# A nanobody against a Neisseria ParB/Sulfiredoxin domain-containing protein

Target, the ParB/Sulfiredoxin domain-containing protein from Neisseria: MVTAKTSYLTLQKSVSIPAVARYTALIERGSIAPPVKMDGNTIVDGNHRMVAGLLCNQIPASTPGTAPLSKPRIPLRDIQPDPIDWW

Starting nanobody, numbered sequentially along the chain: EVQLVESGGGLVQPGGSLRLSCAASGFTSSTIEAAWFRQAPGKEREGVSGIWIRIGIAYYADSVKGRFTISSDNAKNTVYLQMNSLRPEDTAVYYCARSSKLRVLTPLRDSADYWGKGTLVTVSS

Predicted starting complex, target first:
């Protein structure tokens, strides 16, 4: 399989592994994730859902958001998986 | 139904480098996480590094952080482990693994759906 990789950006440094795992399980069972908010390729809201969707090749729908200019953008590939359950 | 074949192991001097490859075949599209584990003689198998396939998010055991780099080439269904600044303590049989699910626990634990047969890495003068 060939995947055209869009260079996504994030405003947060880490994601919770357990939270991402729960979203991947829901997607595999056919649930539709709520839309994420995007400013271009920058994730404004919904990092865990977006990561899970990319992993499962089922990218969530998006609505427009505005990324604050003061927040550093980091490549999504550099986000740090955190073993701690945030929820 | 997924088969994993490791390659690239061998004998190397301390401070040297090796690149391990893990070629996958079968229904690989269902696997979302790949990892490298290693087992030294007389020790328990331990996680080395993992990668979330397709998006390239990687993580490492503290003992290898900064020296090892995991990567994937999804077009070739192959995962790599670049090992630099090798030490005698890195001597082990290295196994690749793949999983169709992210677990609640860290993927560096010994919990995967598919395993390779291993490739020996020896770091010695």
């Amino acid at each position: 399989m060939v995947t055209a990789k869009t260079s996504y950006l994030t405003l947060q440094k880490s994601v919770s592994i357990p939270a991402v795992a729960r979203y991947t399980a829901l997607i595999e069972r056919g649930s539709i994730a709520p839309p994420v908010k995007m400013d271009g390729n920058t994730i404004v809201d919904g990092n865990h859902r977006m990561v899970a969707g990319l992993l499962c090749n089922q990218i969530p729908a998006s609505t427009p958001g505005t990324a604050p200019l003061s927040k550093p953008r980091i490549p999504l590939r550099d986000i740090q998986p955190d073993p701690i359950d945030w929820w | 139904e997924v088969q994993l074949v490791e390659s690239g192991g061998g004998l190397v001097q301390p401070g040297g480098s090796l690149r391990l490859s893990c070629a996958a075949s079968g229904f690989t599209s269902s696997t979302i996480e790949a990892a490298w584990f290693r087992q030294a003689p007389g020790k328990e198998r331990e996680g080395v590094s993992g990668i979330w396939i397709r998006i390239g998010i990687a993580y490492y055991a503290d003992s290898v952080k900064g020296r090892f780099t995991i990567s994937s080439d999804n077009a070739k269904n192959t995962v790599y482990l670049q090992m630099n600044s090798l030490r005698p303590e890195d001597t082990a049989v290295y196994y690749c693994a793949r999983s169709s699910k992210l677990r609640v626990l860290t993927p560096l634990r010994d919990s995967a759906d598919y395993w390779g047969k291993g490739t020996l890495v020896t770091v010695s003068s």

All structures and binding effects described here are predicted by computation, and none has been measured in a laboratory.

## CDR2 and the neighbouring loops

How does a mutant with I32T, R54E and I57V compare with the reference, our best design so far and at present the starting nanobody? It is predicted to bind far more weakly. In the reference, binder I32 grazes target L55, binder R54 hydrogen-bonds to that leucine's backbone, and binder I57 rests on target R77, I79 and P81. Glutamate cannot donate such a bond, and the other substitutions trim hydrophobic surface. The mutant has no reliable pose, so these remain possible causes only.

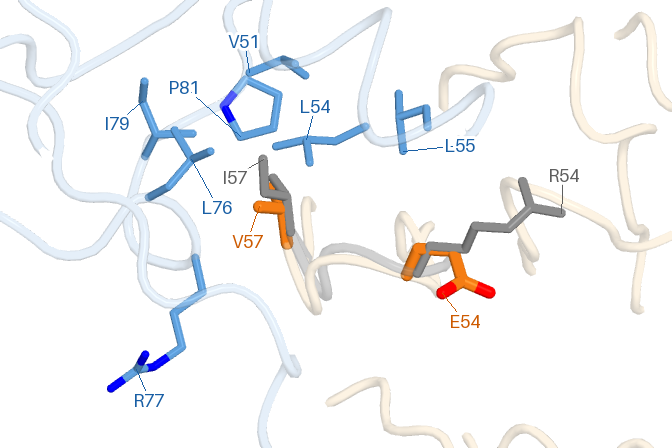
Binder substitutions I57V and R54E near target L55, R77, I79 and P81, with old side chains gray, new ones orange and target residues blue. Throughout, dashed lines are the polar contacts of just the one model drawn; the text goes by what most predictions agree on, which may be fewer bonds.

Do I57L and R103K compromise binding? Yes, the prediction is for weaker binding. Binder R103, in CDR3, has no lasting target contact, and lysine keeps its charge. Leucine branches differently from isoleucine and might sit less well on target R77, I79 and P81, but there is no dependable pose in which to check.

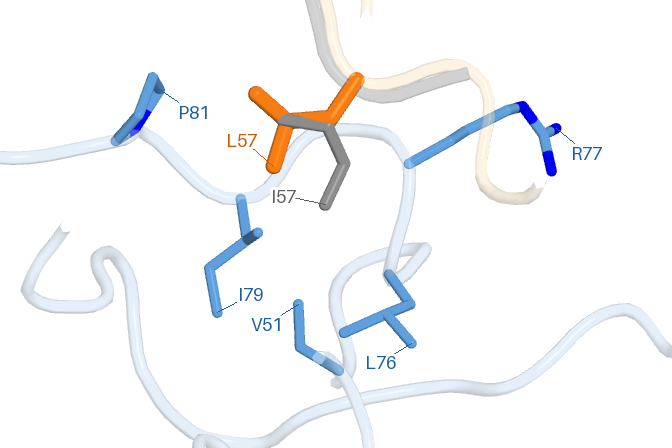
Binder I57L with target V51, L76, R77, I79 and P81.

Would you expect W52H and L102V to destabilise the complex? Yes, it is predicted to be greatly destabilised, and no convincing pose emerges. Binder W52 normally covers target V15, I17, V20, V51, L55 and P81, while binder L102 meets target V20, A21 and L55. Both replacements are smaller, and polar histidine seems an especially poor match for so broad a hydrophobic patch.

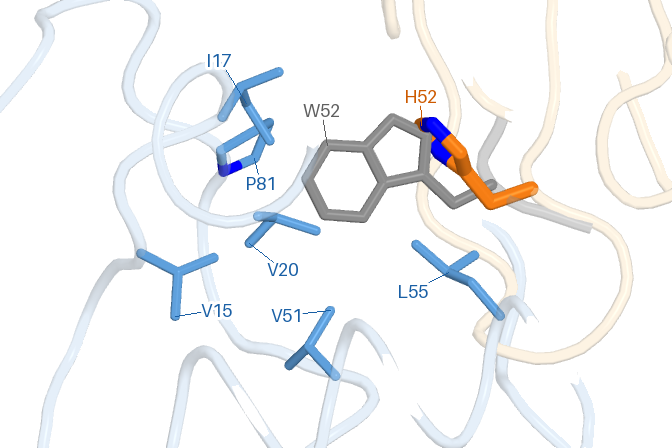
Binder W52H among target V15, I17, V20, V51, L55 and P81.

## Around target L55

What do I55L and G56T do to binding? The mutant is predicted to bind much as the reference does, so neither is kept. Leucine at binder position 55 retains target L54 and L55 and adds V51, while binder T56 only brushes target R77, as glycine did. Binder I32 and R54 also settle against target L55, and R54 against target N57. The extra packing brings no clear net benefit.

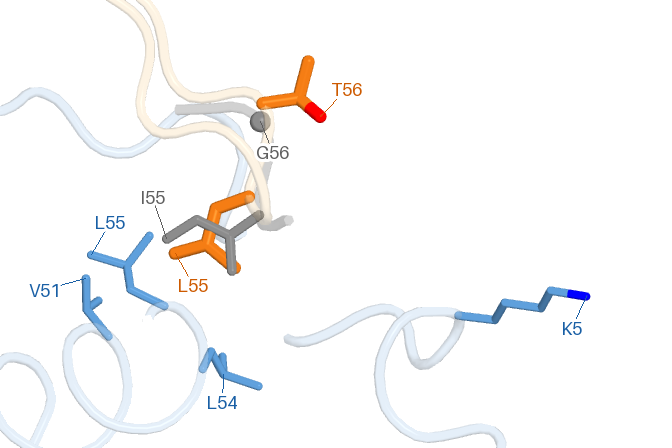
Binder I55L and G56T, with target K5, V51, L54 and L55.

Does pairing I32L with I55L compromise binding? It doesn't; predicted binding strengthens, and this mutant becomes the reference. Binder L55 again reaches target V51, and binder R54 again lies against target L55 and N57. What is new is binder L32 in CDR1, which trades a glancing touch on target L55 for packing against T24. That contact may explain the gain, although G56T could instead have masked a benefit of I55L in the previous mutant.

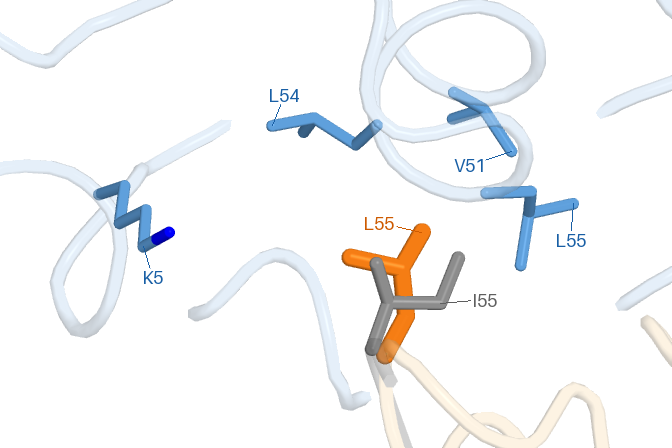
Binder I55L beside target K5, V51, L54 and L55.

Are R54A and R103G likely to destabilise the complex? No, it is predicted to be stabilised, and both are carried forward. Binder A54 gives up the hydrogen bond and the contact with target N57 but still packs against target L55. Binder position 103 just skims target I17 before and after. Elsewhere, binder L55 gains target K5 and binder Y59 gains target I17. Shedding long, charged side chains may let the loops settle closer, and the hydrogen bond appears dispensable.

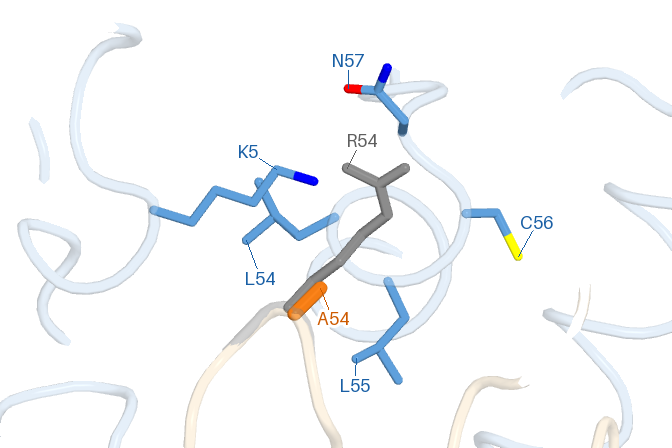
Binder R54A with target K5, L54, L55, C56 and N57.

## The surface near target I17 and P81

How does a mutant with E33Q, L102V and P107E bind? It is predicted to bind more tightly and becomes the new reference. Binder positions 33 and 107 make no persistent target contact in either form. The shorter binder V102 keeps target A21 but lets go of V20 and L55, while binder V104 now packs against target I17 and P83. CDR3 may be seated better, though no single substitution can take the credit. L102V also appeared with W52H, which now looks the likelier cause of that earlier loss.

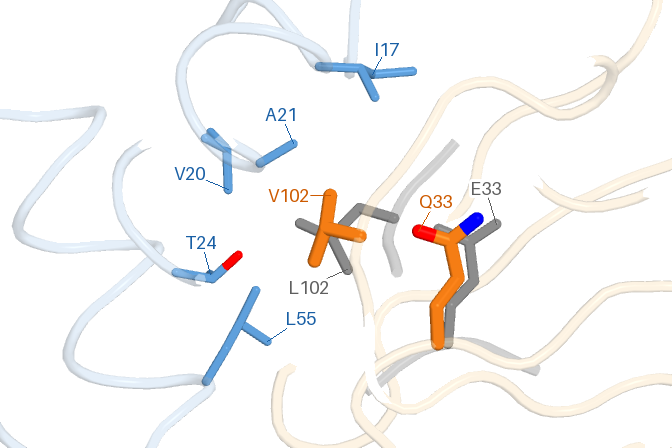
Binder L102V and E33Q, with target I17, V20, A21, T24 and L55.

Is binding compromised by A58V, Y59W and G103S? No, predicted binding is essentially intact, and the reference stands. Binder W59 meets target I17 and P81 as tyrosine did, suggesting that either aromatic ring serves. Binder V58 only grazes target Q80 and P81, where alanine grazed P81, and binder S103 remains at the edge of target I17. Binder A54 loses its packing on target L55, and binder L55 loses target V51, at no evident net cost.

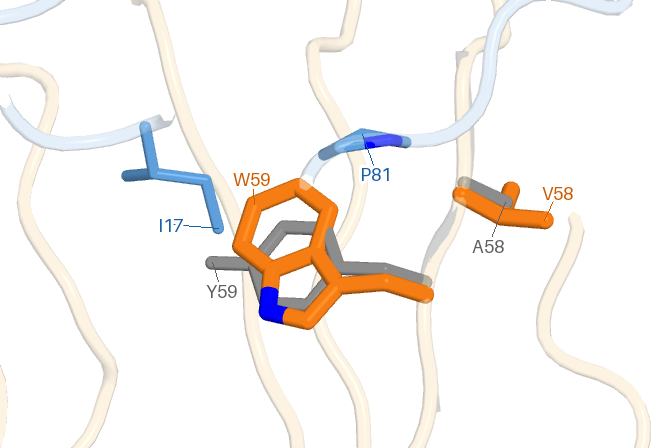
Binder Y59W and A58V near target I17 and P81.

## The hydrophobic centre

Would L55I and I57V destabilise the complex? No, its predicted stability stays about the same, and the reference is unchanged. Binder I55 holds target L54 and L55, exchanging V51 for K5. Binder V57 keeps all of isoleucine's partners, target R77, I79 and P81. These small aliphatic swaps seem tolerated, which suggests that I57V was not the main trouble in the first mutant.

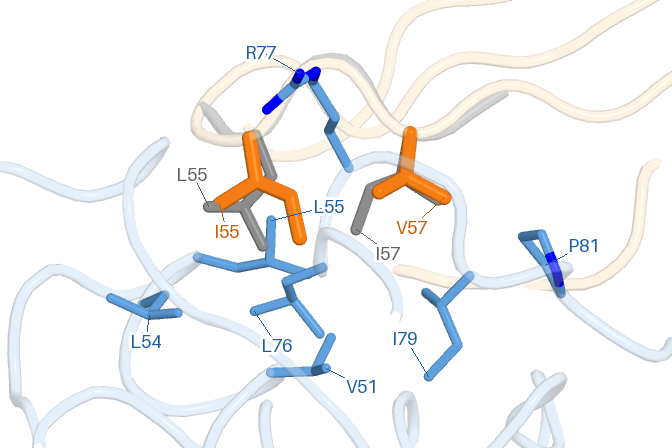
Binder L55I and I57V with target V51, L54, L55, R77, I79 and P81.

Where do W52F, L55I and V102L leave binding? It is predicted to be weaker than the reference's. Binder F52 keeps target V51, L55 and P81 but no longer reaches V15, I17 or V20. Binder I55 loses target V51, while binder L102 regains target V20 and L55. Since L55I was just tolerated, the smaller ring at position 52 is a natural suspect, though reversing the CDR3 substitution may contribute.

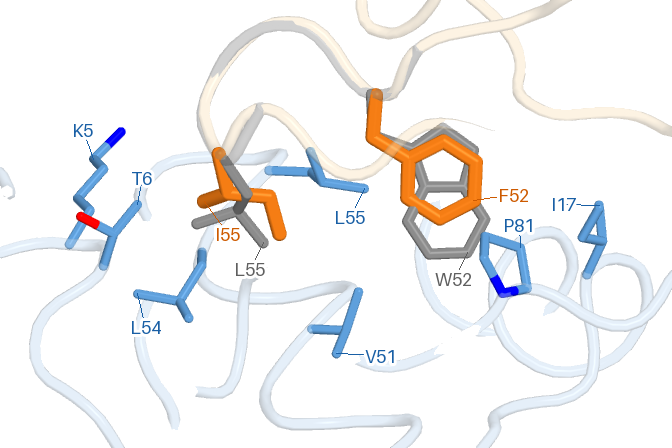
Binder W52F and L55I near target I17, V51, L54, L55 and P81.

## The edges of the site

Do A54W and S100D compromise binding? Yes, severely in the prediction, which yields no trustworthy pose. Binder A54 lies against target L55, where tryptophan may be too bulky. Binder S100 lightly touches target E28, so aspartate would bring like charges together. Either crowding or repulsion could account for the result.

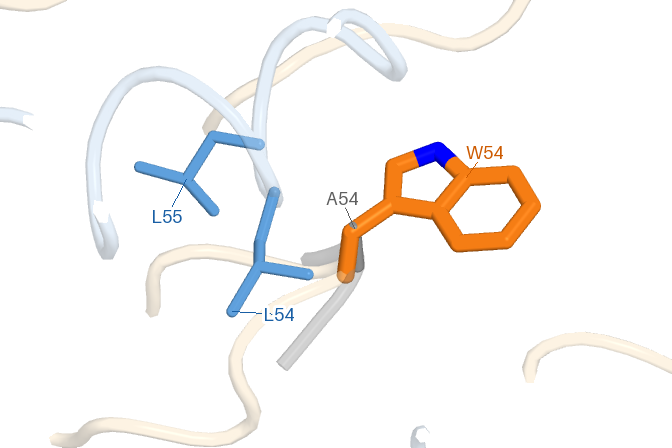
Binder A54W, laid onto the earlier design's pose, beside target L54 and L55.

Should L32F and Y59I be expected to destabilise the complex? Yes, the predicted destabilisation is large. Binder F32 keeps target T24 and spreads onto E28, L55 and C56, while binder I59 keeps target P81 but loses I17. Touching more residues need not mean fitting better: the new ring may crowd the target helix, and losing the ring at position 59 may uncover hydrophobic surface.

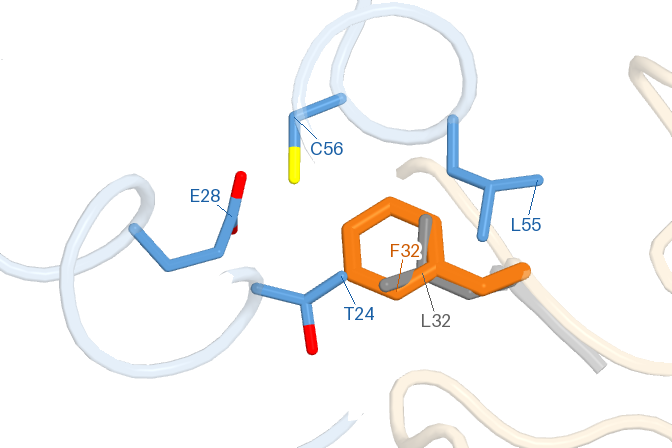
Binder L32F with target T24, E28, L55 and C56.

## Across the CDR2 face

How does the combination of W52F, L55N and I57L fare? It is predicted to bind far more weakly, in a shifted pose. Binder F52 retains only target L55 and P81. Binder N55 merely brushes target T3, V51 and L55, where leucine packed against V51, L54 and L55. Binder L57 keeps target R77, I79 and P81. A smaller ring and a polar amide probably loosen the hydrophobic centre together.

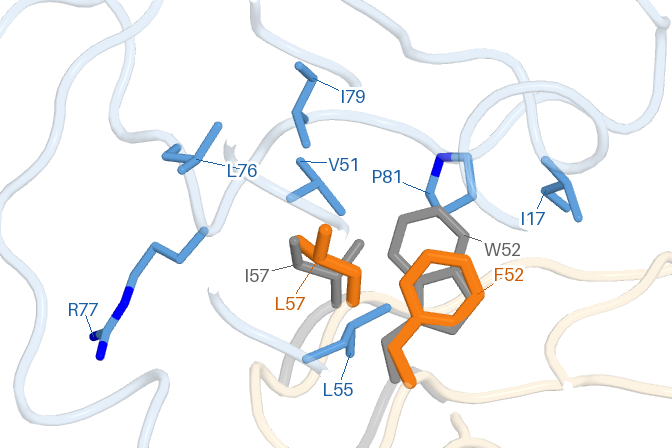
Binder W52F and I57L near target I17, V51, L55, R77, I79 and P81.

Does binding suffer with L55Y, Y59H and V102H? Yes, it is predicted to suffer badly, and the pose cannot be established. In the reference, binder L55 sits on target V51, L54 and L55, binder Y59 on target I17 and P81, and binder V102 on target A21. Each site is nonpolar and each substitution makes the side chain more polar, a plausible mismatch that added bulk at positions 55 and 102 could worsen.

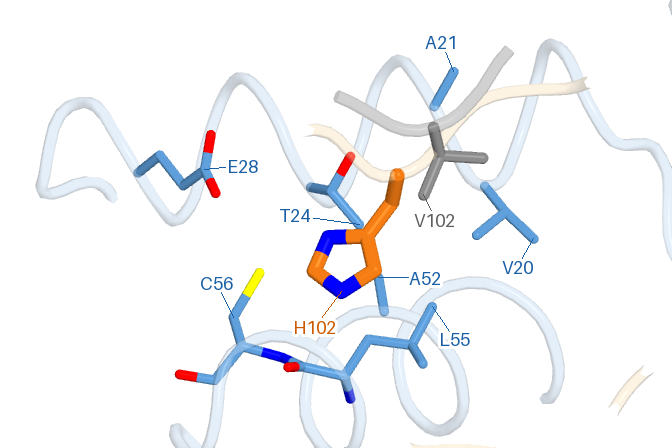
Binder V102H, laid onto the earlier design's pose, near target V20, A21, T24 and L55.

Would you expect A54L and Y59S to destabilise the complex? Yes, it is predicted to be less stable. Binder L54 packs against target L55 as alanine did, finding no new partner. Binder S59 keeps target P81 but loses I17, just as isoleucine did. Although neither change at position 59 is tested alone, both hint that a large ring is useful for bridging these target residues.

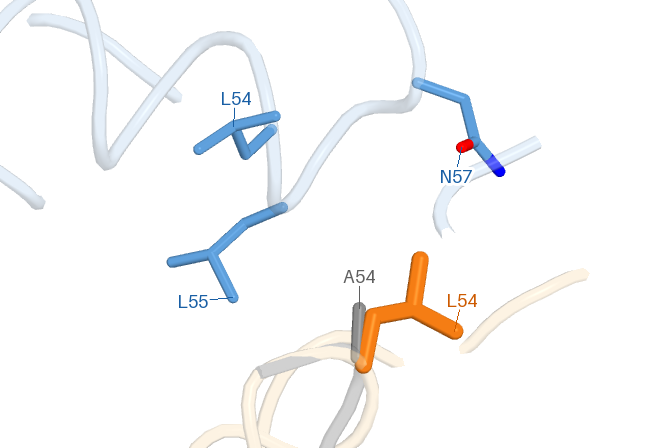
Binder A54L beside target L54, L55 and N57.

How does a mutant with I57F and S100T compare with the reference? It is predicted to bind more weakly. Binder F57 keeps target R77 and I79 and gains V51 and L76, but leaves P81. Meanwhile binder L55 loses target V51, and binder T100 loses serine's faint contact with target E28. The ring may be intruding on its neighbour's space instead of filling an empty one.

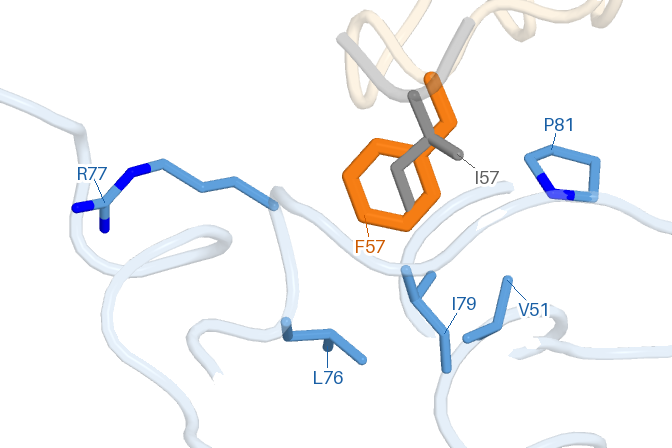
Binder I57F with target V51, L76, R77, I79 and P81.

## What this target wants

The best design overall carries I32L, E33Q, R54A, I55L, L102V, R103G and P107E. It is predicted to bind far better than the starting nanobody, with a confidently modelled interface.

Its sequence is: EVQLVESGGGLVQPGGSLRLSCAASGFTSSTLQAAWFRQAPGKEREGVSGIWIALGIAYYADSVKGRFTISSDNAKNTVYLQMNSLRPEDTAVYYCARSSKVGVLTELRDSADYWGKGTLVTVSS

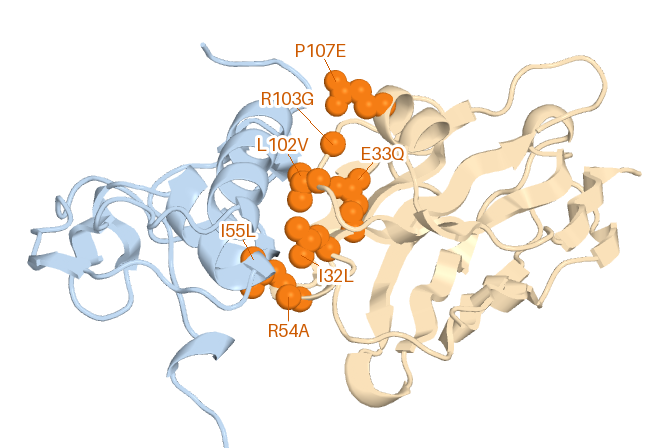
The whole final complex, with the target pale blue, the binder pale orange and side chains that differ from the start as orange spheres.

The predictions favor a largely hydrophobic binding face built around binder W52, whose broad ring spans target V15, I17, V20, V51, L55 and P81. Beside it they favor leucine or isoleucine at binder position 55 against target L54 and L55, and isoleucine or valine at 57 against target R77, I79 and P81. Tyrosine or tryptophan at binder position 59 bridges target I17 and P81.

Around that centre, they favor modest nonpolar side chains: binder L32 on target T24, binder A54 on target L55, binder V102 on target A21, and binder V104 on target I17, P18 and P83.

Because the substitutions came in groups, the cautions are inferences. The predictions argue against a smaller ring at binder position 52, polar groups at 55, a small or aliphatic residue at 59, bulky rings at 32, 54 or 57, and a negative charge near target E28. They favor well-fitted nonpolar packing over simply touching more of the target.